# Antibody substitutions at the helix and sheet surface of LAMTOR5

The binder covers a surface where a helix near the target's N-terminus lies beside a β-sheet. Leucine, methionine, valine, tyrosine and threonine side chains form a largely nonpolar patch there, with glutamates, lysines and arginines around it. The target is late endosomal/lysosomal adaptor and MAPK and MTOR activator 5 (LAMTOR5) from Filarioidea, and the binder is an antibody Fv.

Target sequence: MESQLEKLADEMVTKEQVKGVLCADESGLNVCSRGTLSNAAGDAAVNLLKLASNLEPSLPMSSIVIELTGIDGSALYMTKEGALTTAVHRIDRKSRDFD

Starting design: VH: QVQLVQSGAEVKKPGSSVKVSCKASGGTFSKHAINWVRQAPGQGLEWMGGILPIDDTTNYAQKFQGRVTITADKSTSTAYMELSSLRSEDTAVYYCARHLGKSPGIASTIGVWGQGTTVTVSS VL: QSVLTQPPSASGTPGQRVTISCSGSSSNIVFLDVNWYQQLPGTAPKLLIYDLYEALSGVPDRFSGSKSGTSASLAISGLQSEDEADYYCAAFDFFRIASVFGGGIKLTVL

Co-folded model of the target and the binder:
């Protein structure tokens, strides 16, 4: 799993819109990271998801998505599936139908 | 610019195997993942697996693990998908498809498709 | 048993705007963009939208993609008769380490 995740993270940061990728275990320990996300982001992501699940306990963790949007058009997405917490920092492009 | 040409239609008996080829022309073969996607009659698209030819990294859908083998021959720019222990529900059109991006990887966009190979499994 | 969920069909009349949906999960649509494929009867699928927003050269501007949370949408404005086809969403799934597709939606133009 770790080798596959590292290859995947390397691939993701080659995409123009992806600025950082992180995967962390249940304790917030960094399994892999690339780009703008550091080891400290893993612990933060795990804690944010725990707080979100406490806010609405009836939602399963796998249905929770945290999206933090910056005024500069950047976004940070965080989810948990199984034992893996994943965070991706990206610049979202506007849809062609915004006009 | 890039074209994928697949081998011809096959008729097979249950329990046998089939091996479909996918020859690429144009562009760089080794740095782009080749995926195999099938479509049963009247059904949707089903990803089977893929290979990154530069290092032979393979990934298979759980459903096909143990029955599918995907290989690549860089000297001929040809990928192969072999499906064993065929059943009637394996009757489908099998597509090869190449990722678009310039970087090696399995998560790139699937962009260029072969013409499809019809495999019929009947007793 | 597609991993991504799409309604089986949709319809519209020429000139209308139609929205085609795709529902996924936290392990697929959220992080990487959704790709959209058009399949005409008897042909291989054709990539319409990649990386959510980018249309390939030769794809009309009336096709556009968007996403929110674990769902994605393809919008077709100014519907034309040649848009009658099957449409598939696709995404990479981080948990499965695999590409996953929607079940497809048959668009009928009345």

Every structure and every change in binding described here is computed, and none is measured. Binder residues carry a VH or VL prefix, and residues without one belong to the target. Numbering runs sequentially along each chain and follows no antibody scheme. Each round alters the running best, which at first is the starting design.

## Round 1: VL L32->E

VL L32, in CDR-L1, rests against target M12 and K15. Assuming the binder acquires VL L32->E, the complex is predicted to be less stable, so the leucine stays.

The variant cannot be placed reliably on the target, which leaves its contacts unknown. Glutamate could in principle pair with K15, but putting a charge against M12 probably costs more than that would return.

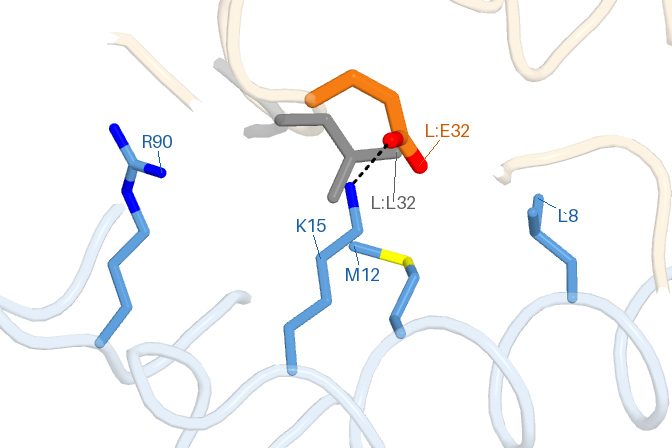
VL L32->E near target L8, M12, K15 and R90, with the old side chain in gray, the new one in orange and target residues in blue. These views use one predicted model apiece and draw its polar contacts as dashes; the text goes by what most predictions agree on, which may be fewer bonds.

## Round 2: VH S108->N and VL F95->D

VH S108, in CDR-H3, hydrogen-bonds to target E11 through backbone and side chain. VL F95, in CDR-L3, lies against target E81. Given both substitutions, binding is expected to be greatly diminished, and neither is kept.

No dependable model of this complex emerges. An aspartate beside E81 would trade aromatic packing for charge repulsion, a plausible cause, although its effect cannot be separated from that of the asparagine.

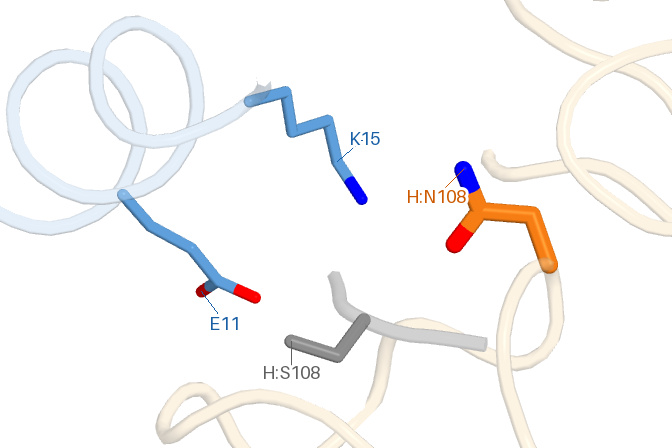
VH S108->N with target E11 and K15, the variant superposed on the earlier design's pose.

## Round 3: VH S103->R

VH S103, in CDR-H3, only grazes target T14. VH S103->R: essentially no change in predicted binding. The starting design remains the running best.

The arginine settles against T14, while the side chain of VH S108 loses its hydrogen bond to target E11. The gain and the loss may offset each other, or both may matter little.

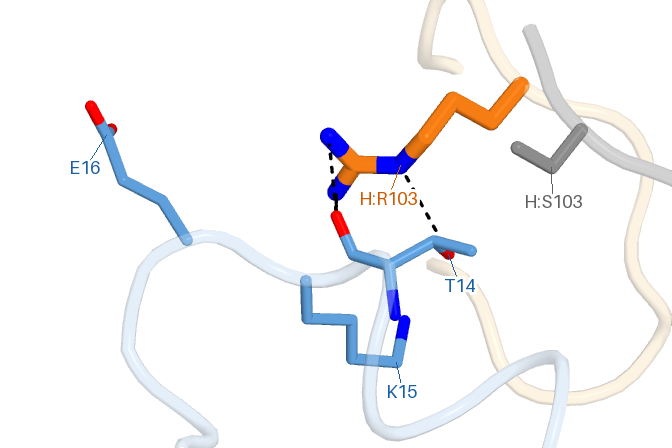
VH S103->R with target T14, K15 and E16.

## Round 4: VL F31->H and VL D33->Y

In CDR-L1, VL F31 lies across target Y77, T79, T86, A87 and V88, and its backbone bonds to R90. VL D33 forms a salt bridge with R90 and a hydrogen bond with Q17. The thing to know about VL F31->H with VL D33->Y is that the pair sharply weakens the predicted interaction. Both are dropped.

The variant's position on the target is uncertain. Histidine is more polar than phenylalanine and may suit the sheet poorly, and tyrosine cannot keep the salt bridge. Either or both could be responsible.

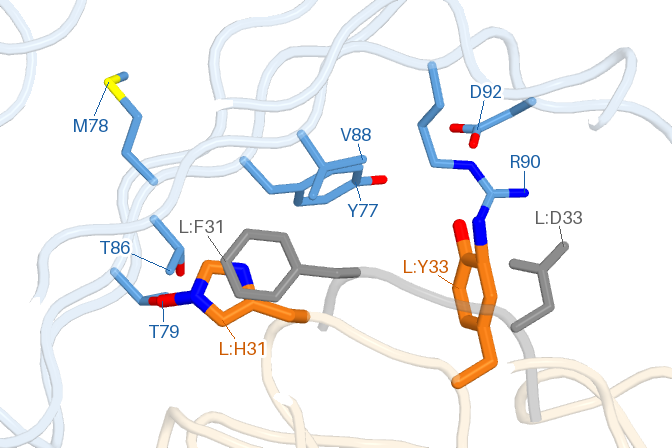
VL F31->H and VL D33->Y with target Y77, M78, T79, T86, V88, R90 and D92.

## Round 5: VH S108->G

VH S108 engages target E11 with its hydroxyl and its backbone. Adding VH S108->G to the binder should, by prediction, make binding tighter. This variant becomes the running best.

The glycine makes only faint contact with E11 and K15. The neighbouring VH A107 gains a backbone hydrogen bond to K15, and VL S26 loses its backbone bond to T79. The loop may settle differently against the target, but the contacts do not clearly explain the gain.

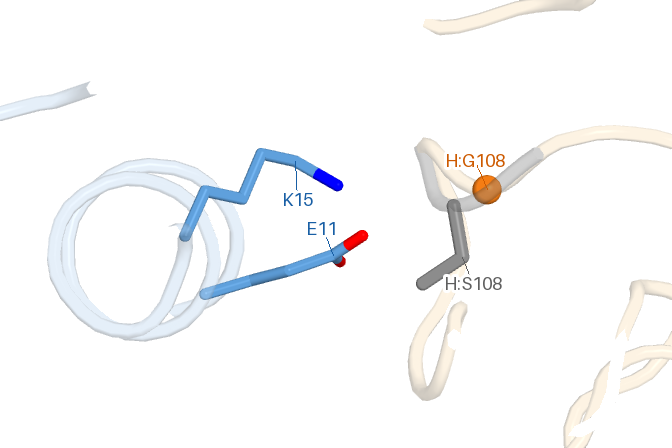
VH S108->G with target E11 and K15.

## Round 6: VH I106->F and VL S26->I

VH I106, in CDR-H3, bonds to target E11 through its backbone. VL S26, in CDR-L1, touches T79 and hydrogen-bonds to E81 and the backbone of S62. Assuming the binder acquires both substitutions, the modelled complex is more stable. The pair joins the running best.

VH F106 keeps the same backbone bond. VL I26 gives up the serine's hydrogen bonds and sits against V65 and T79, while VL V30 leaves V65. Elsewhere, VL F94 reaches L5 and V21, and VL D33 picks up a hydrogen bond to Q17. A branched nonpolar side chain plausibly suits this part of the sheet, but neither substitution can take the credit alone.

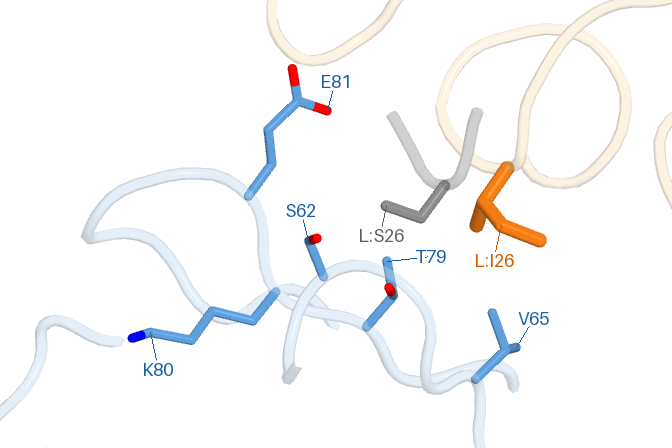
VL S26->I with target S62, V65, T79, K80 and E81.

## Round 7: VL A55->R

VL A55, in CDR-L2, has no consistent contact with the target. Given VL A55->R, expected binding is about unaltered, and the alanine stays.

The arginine finds no lasting partner either, and probably faces solvent. A hydrogen bond from VH N59 to target Q4 disappears without evident cost.

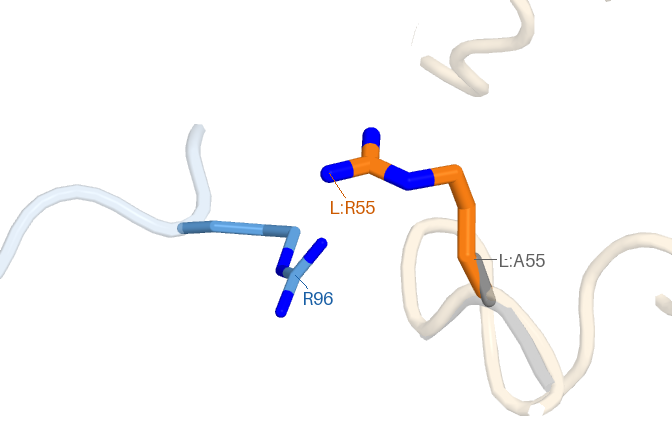
VL A55->R with target R96.

## Round 8: VH A107->W

The backbone of VH A107 hydrogen-bonds to target E11 and K15. VH A107->W: a much worse binder, as computed. The running best is unchanged.

Tryptophan presses against L8 and E11 and keeps the backbone bond to E11, but the bond to K15 is gone. CDR-H3 runs close to the helix here, so an indole ring likely fits only by straining the loop.

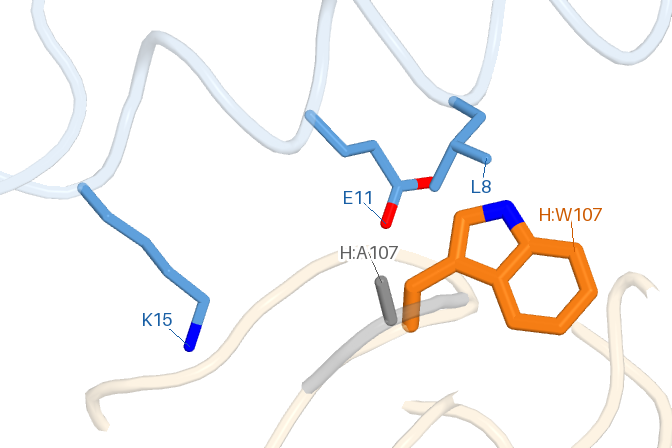
VH A107->W with target L8, E11 and K15.

## Round 9: VL I26->S and VL Y53->D

VL I26 covers target V65 and T79, and VL Y53, in CDR-L2, lies along R93, K94 and S95. Adding both substitutions is predicted to make binding weaker, so neither is carried forward.

The binder shifts on the target. The serine again bonds to E81 and the S62 backbone while touching T79, and the aspartate forms a salt bridge with K94. VL V30 gains contact with V65 and T79, but VL F94 leaves C23, VL F95 leaves T86, and VH N59 loses its bond to Q4. The polar contacts seem not to repay the lost packing, though each substitution's share is unknown.

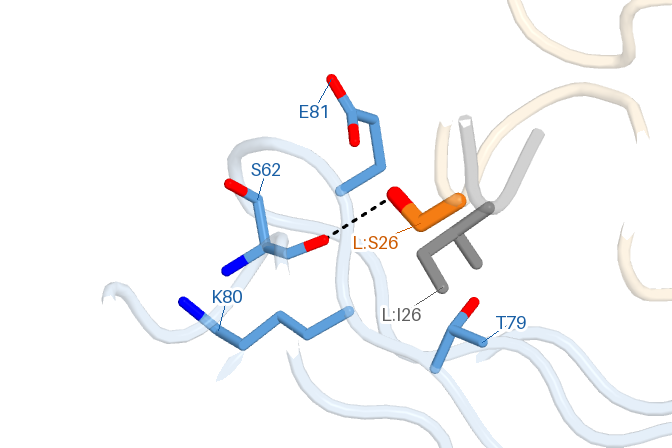
VL I26->S with target S62, T79, K80 and E81, the old binder superposed on the new pose.

## Round 10: VH G108->Q

In the running best, VH G108 makes a backbone hydrogen bond to target E11. Assuming the binder acquires VH G108->Q, the complex is expected to be about as stable as before. Glycine is retained.

Glutamine keeps that bond, lies against E11 and also bonds to it through its side chain. Since so long a residue is tolerated, small size alone is unlikely to explain glycine's advantage over serine in round 5.

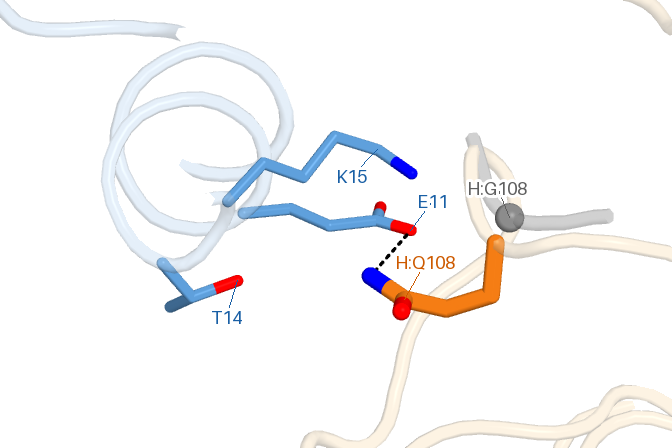
VH G108->Q with target E11, T14 and K15.

## Round 11: VL I26->F

VL I26 sits on target V65 and T79. The thing to know about VL I26->F is that it weakens the modelled interaction, so isoleucine stays.

The ring spreads over V65, Y77, M78, T79 and T86. VL F31 gains contact with M12 and V21, and the VL L32 backbone bonds to R90, while VL F95 loses L84. These wider contacts do not explain the decline. One possibility is that the ring crowds VL F31, which uses the same stretch of sheet.

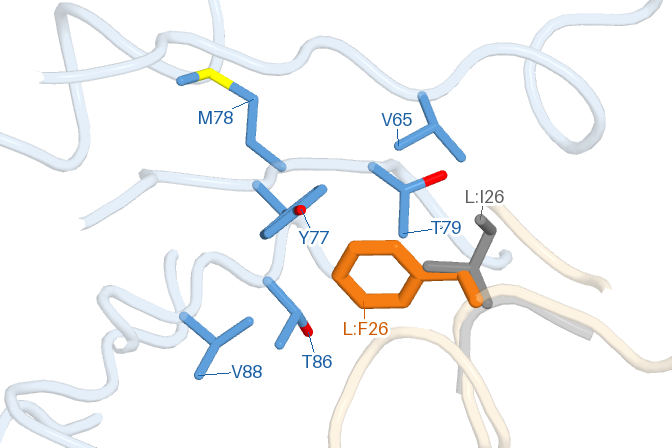
VL I26->F with target V65, Y77, M78, T79, T86 and V88.

## Round 12: VL I97->V

VL I97, in CDR-L3, touches target Q4 near the start of the helix. Given VL I97->V, predicted binding is much the same, and the substitution is not kept.

Valine still reaches Q4, which suggests that isoleucine's extra carbon contributes little. The bond from VH N59 to Q4 again drops out with no apparent penalty.

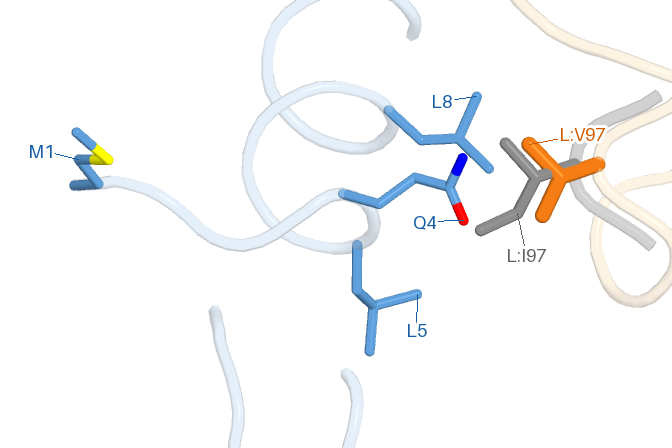
VL I97->V with target M1, Q4, L5 and L8.

## Round 13: VL F31->W and VL L32->T

VL F31 covers target Y77, T79, T86 and V88, and VL L32 meets M12. VL F31->W with VL L32->T: a far worse binder by prediction. The running best stands.

Tryptophan keeps T86, V88 and the backbone bond to R90, but exchanges Y77 and T79 for M12 and V21. Threonine still touches M12. New hydrogen bonds link VL S27 to E81 and the VL V30 backbone to R90, yet VL F94 loses V21 and T86. The larger ring may be displacing VL F94, and the more polar threonine may also contribute.

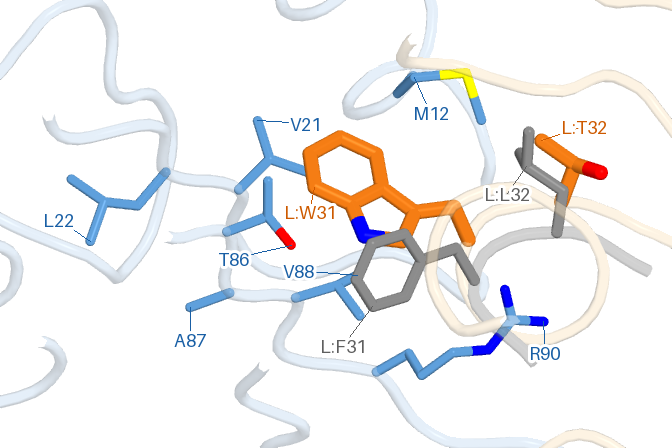
VL F31->W and VL L32->T with target M12, V21, L22, T86, A87, V88 and R90.

## Round 14: VL V30->I

VL V30, in CDR-L1, leans on target Y77. Adding VL V30->I should make little difference to computed binding, and valine remains.

Isoleucine keeps Y77 and gains a backbone bond to R90, while VL D33 loses its bond to Q17 and VL F94 leaves V21. There appears to be room for the extra carbon, but no net benefit from it.

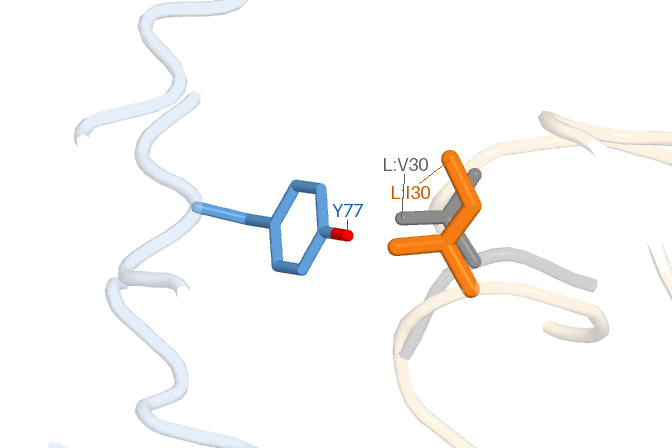
VL V30->I with target Y77.

## Round 15: VL L52->N

VL L52, in CDR-L2, makes no persistent contact with the target. The thing to know about VL L52->N is that it greatly strengthens the predicted interaction. It enters the running best.

Asparagine only brushes R90 and D92, and VH N59 loses its bond to Q4, so direct contacts do not account for so large a gain. A small polar amide may sit more comfortably than leucine beside this charged loop, or it may help position the rest of CDR-L2.

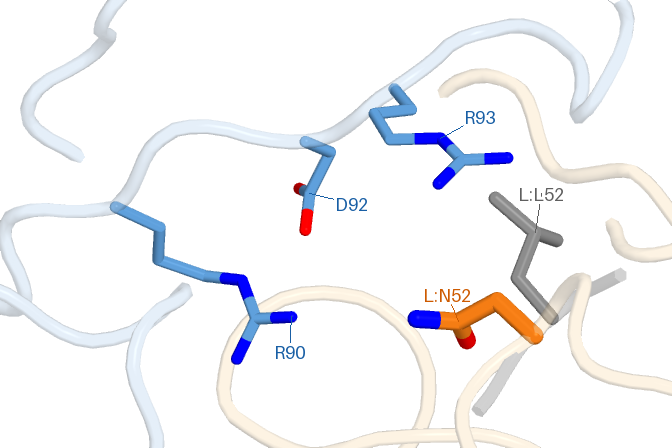
VL L52->N with target R90, D92 and R93.

## Round 16: VH P104->M and VL L32->V

VH P104, in CDR-H3, rests on target E11, and VL L32 on M12. Assuming the binder acquires both substitutions, the complex is predicted to lose stability. Neither is kept.

Methionine has no regular contact with the target, and the shorter valine scarcely reaches M12 and R90. Both sites lose packing against the helix, and removing proline may also loosen CDR-H3. The effects cannot be told apart.

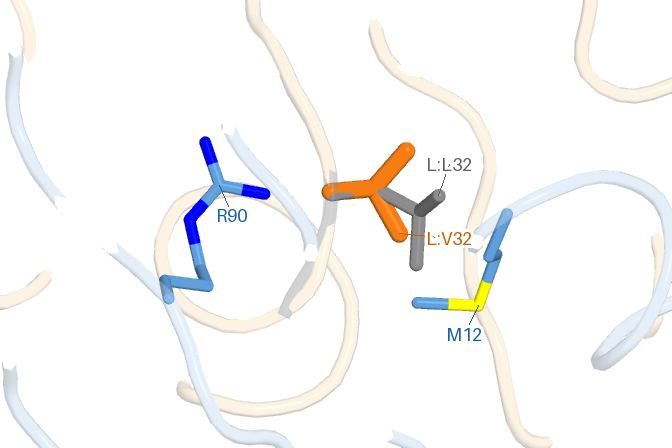
VL L32->V with target M12 and R90.

## Round 17: VL F31->Y

VL F31 lies on target Y77, T79, T86 and V88, with its backbone bonded to R90. Given VL F31->Y, binding is expected to be roughly unaltered, so phenylalanine stays.

Tyrosine keeps these contacts except T79, and hydrogen-bonds to the side chain and backbone of T86. Those bonds probably just repay the cost of burying a hydroxyl.

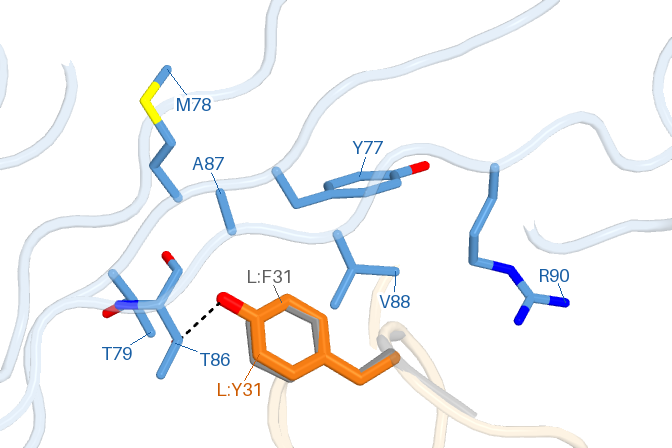
VL F31->Y with target Y77, M78, T79, T86, A87, V88 and R90.

## The best design and what the target favors

The overall best is the design from round 15, carrying VH I106->F, VH S108->G, VL S26->I and VL L52->N. It is predicted to bind far better than the starting design, and its interface is modelled with confidence.

Final design: VH: QVQLVQSGAEVKKPGSSVKVSCKASGGTFSKHAINWVRQAPGQGLEWMGGILPIDDTTNYAQKFQGRVTITADKSTSTAYMELSSLRSEDTAVYYCARHLGKSPGFAGTIGVWGQGTTVTVSS VL: QSVLTQPPSASGTPGQRVTISCSGSISNIVFLDVNWYQQLPGTAPKLLIYDNYEALSGVPDRFSGSKSGTSASLAISGLQSEDEADYYCAAFDFFRIASVFGGGIKLTVL

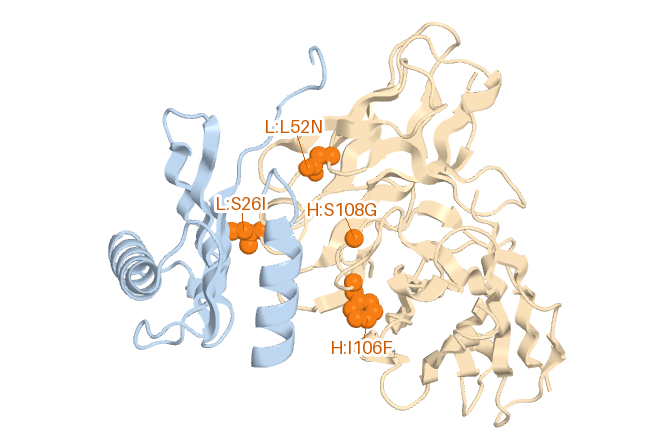
The whole final complex, with the target in pale blue, the binder in pale orange and the side chains that differ from the start as orange spheres.

The predictions favor a nonpolar core supplied by VL. VL F31 covers the sheet around Y77, T86 and V88, where tyrosine serves about equally well. VL F94 bridges helix and sheet, flanked by VL F92 and VL F95. Aliphatic side chains suit the surrounding positions: isoleucine at VL 26 against V65 and T79, leucine at VL 32 against M12, and either valine or isoleucine at VL 30 and VL 97.

At target E11, the favored design uses backbone hydrogen bonds from VH 106 through VH 108, with VH P104 alongside. Alanine is much preferred to tryptophan at VH 107, whereas VH 108 accepts glycine or glutamine. At the basic rim, VL D33, VL D51 and VL E54 between them form salt bridges with K15, R90, R93 and R96, and asparagine is strongly preferred to leucine at VL 52.

The predictions argue against glutamate at VL 32 and against bulky rings at VL 26 or VH 107, even when those rings touch more of the target. Histidine or tryptophan at VL 31, tyrosine at VL 33 and aspartate at VL 53 or VL 95 also call for caution, although each appears only alongside another substitution.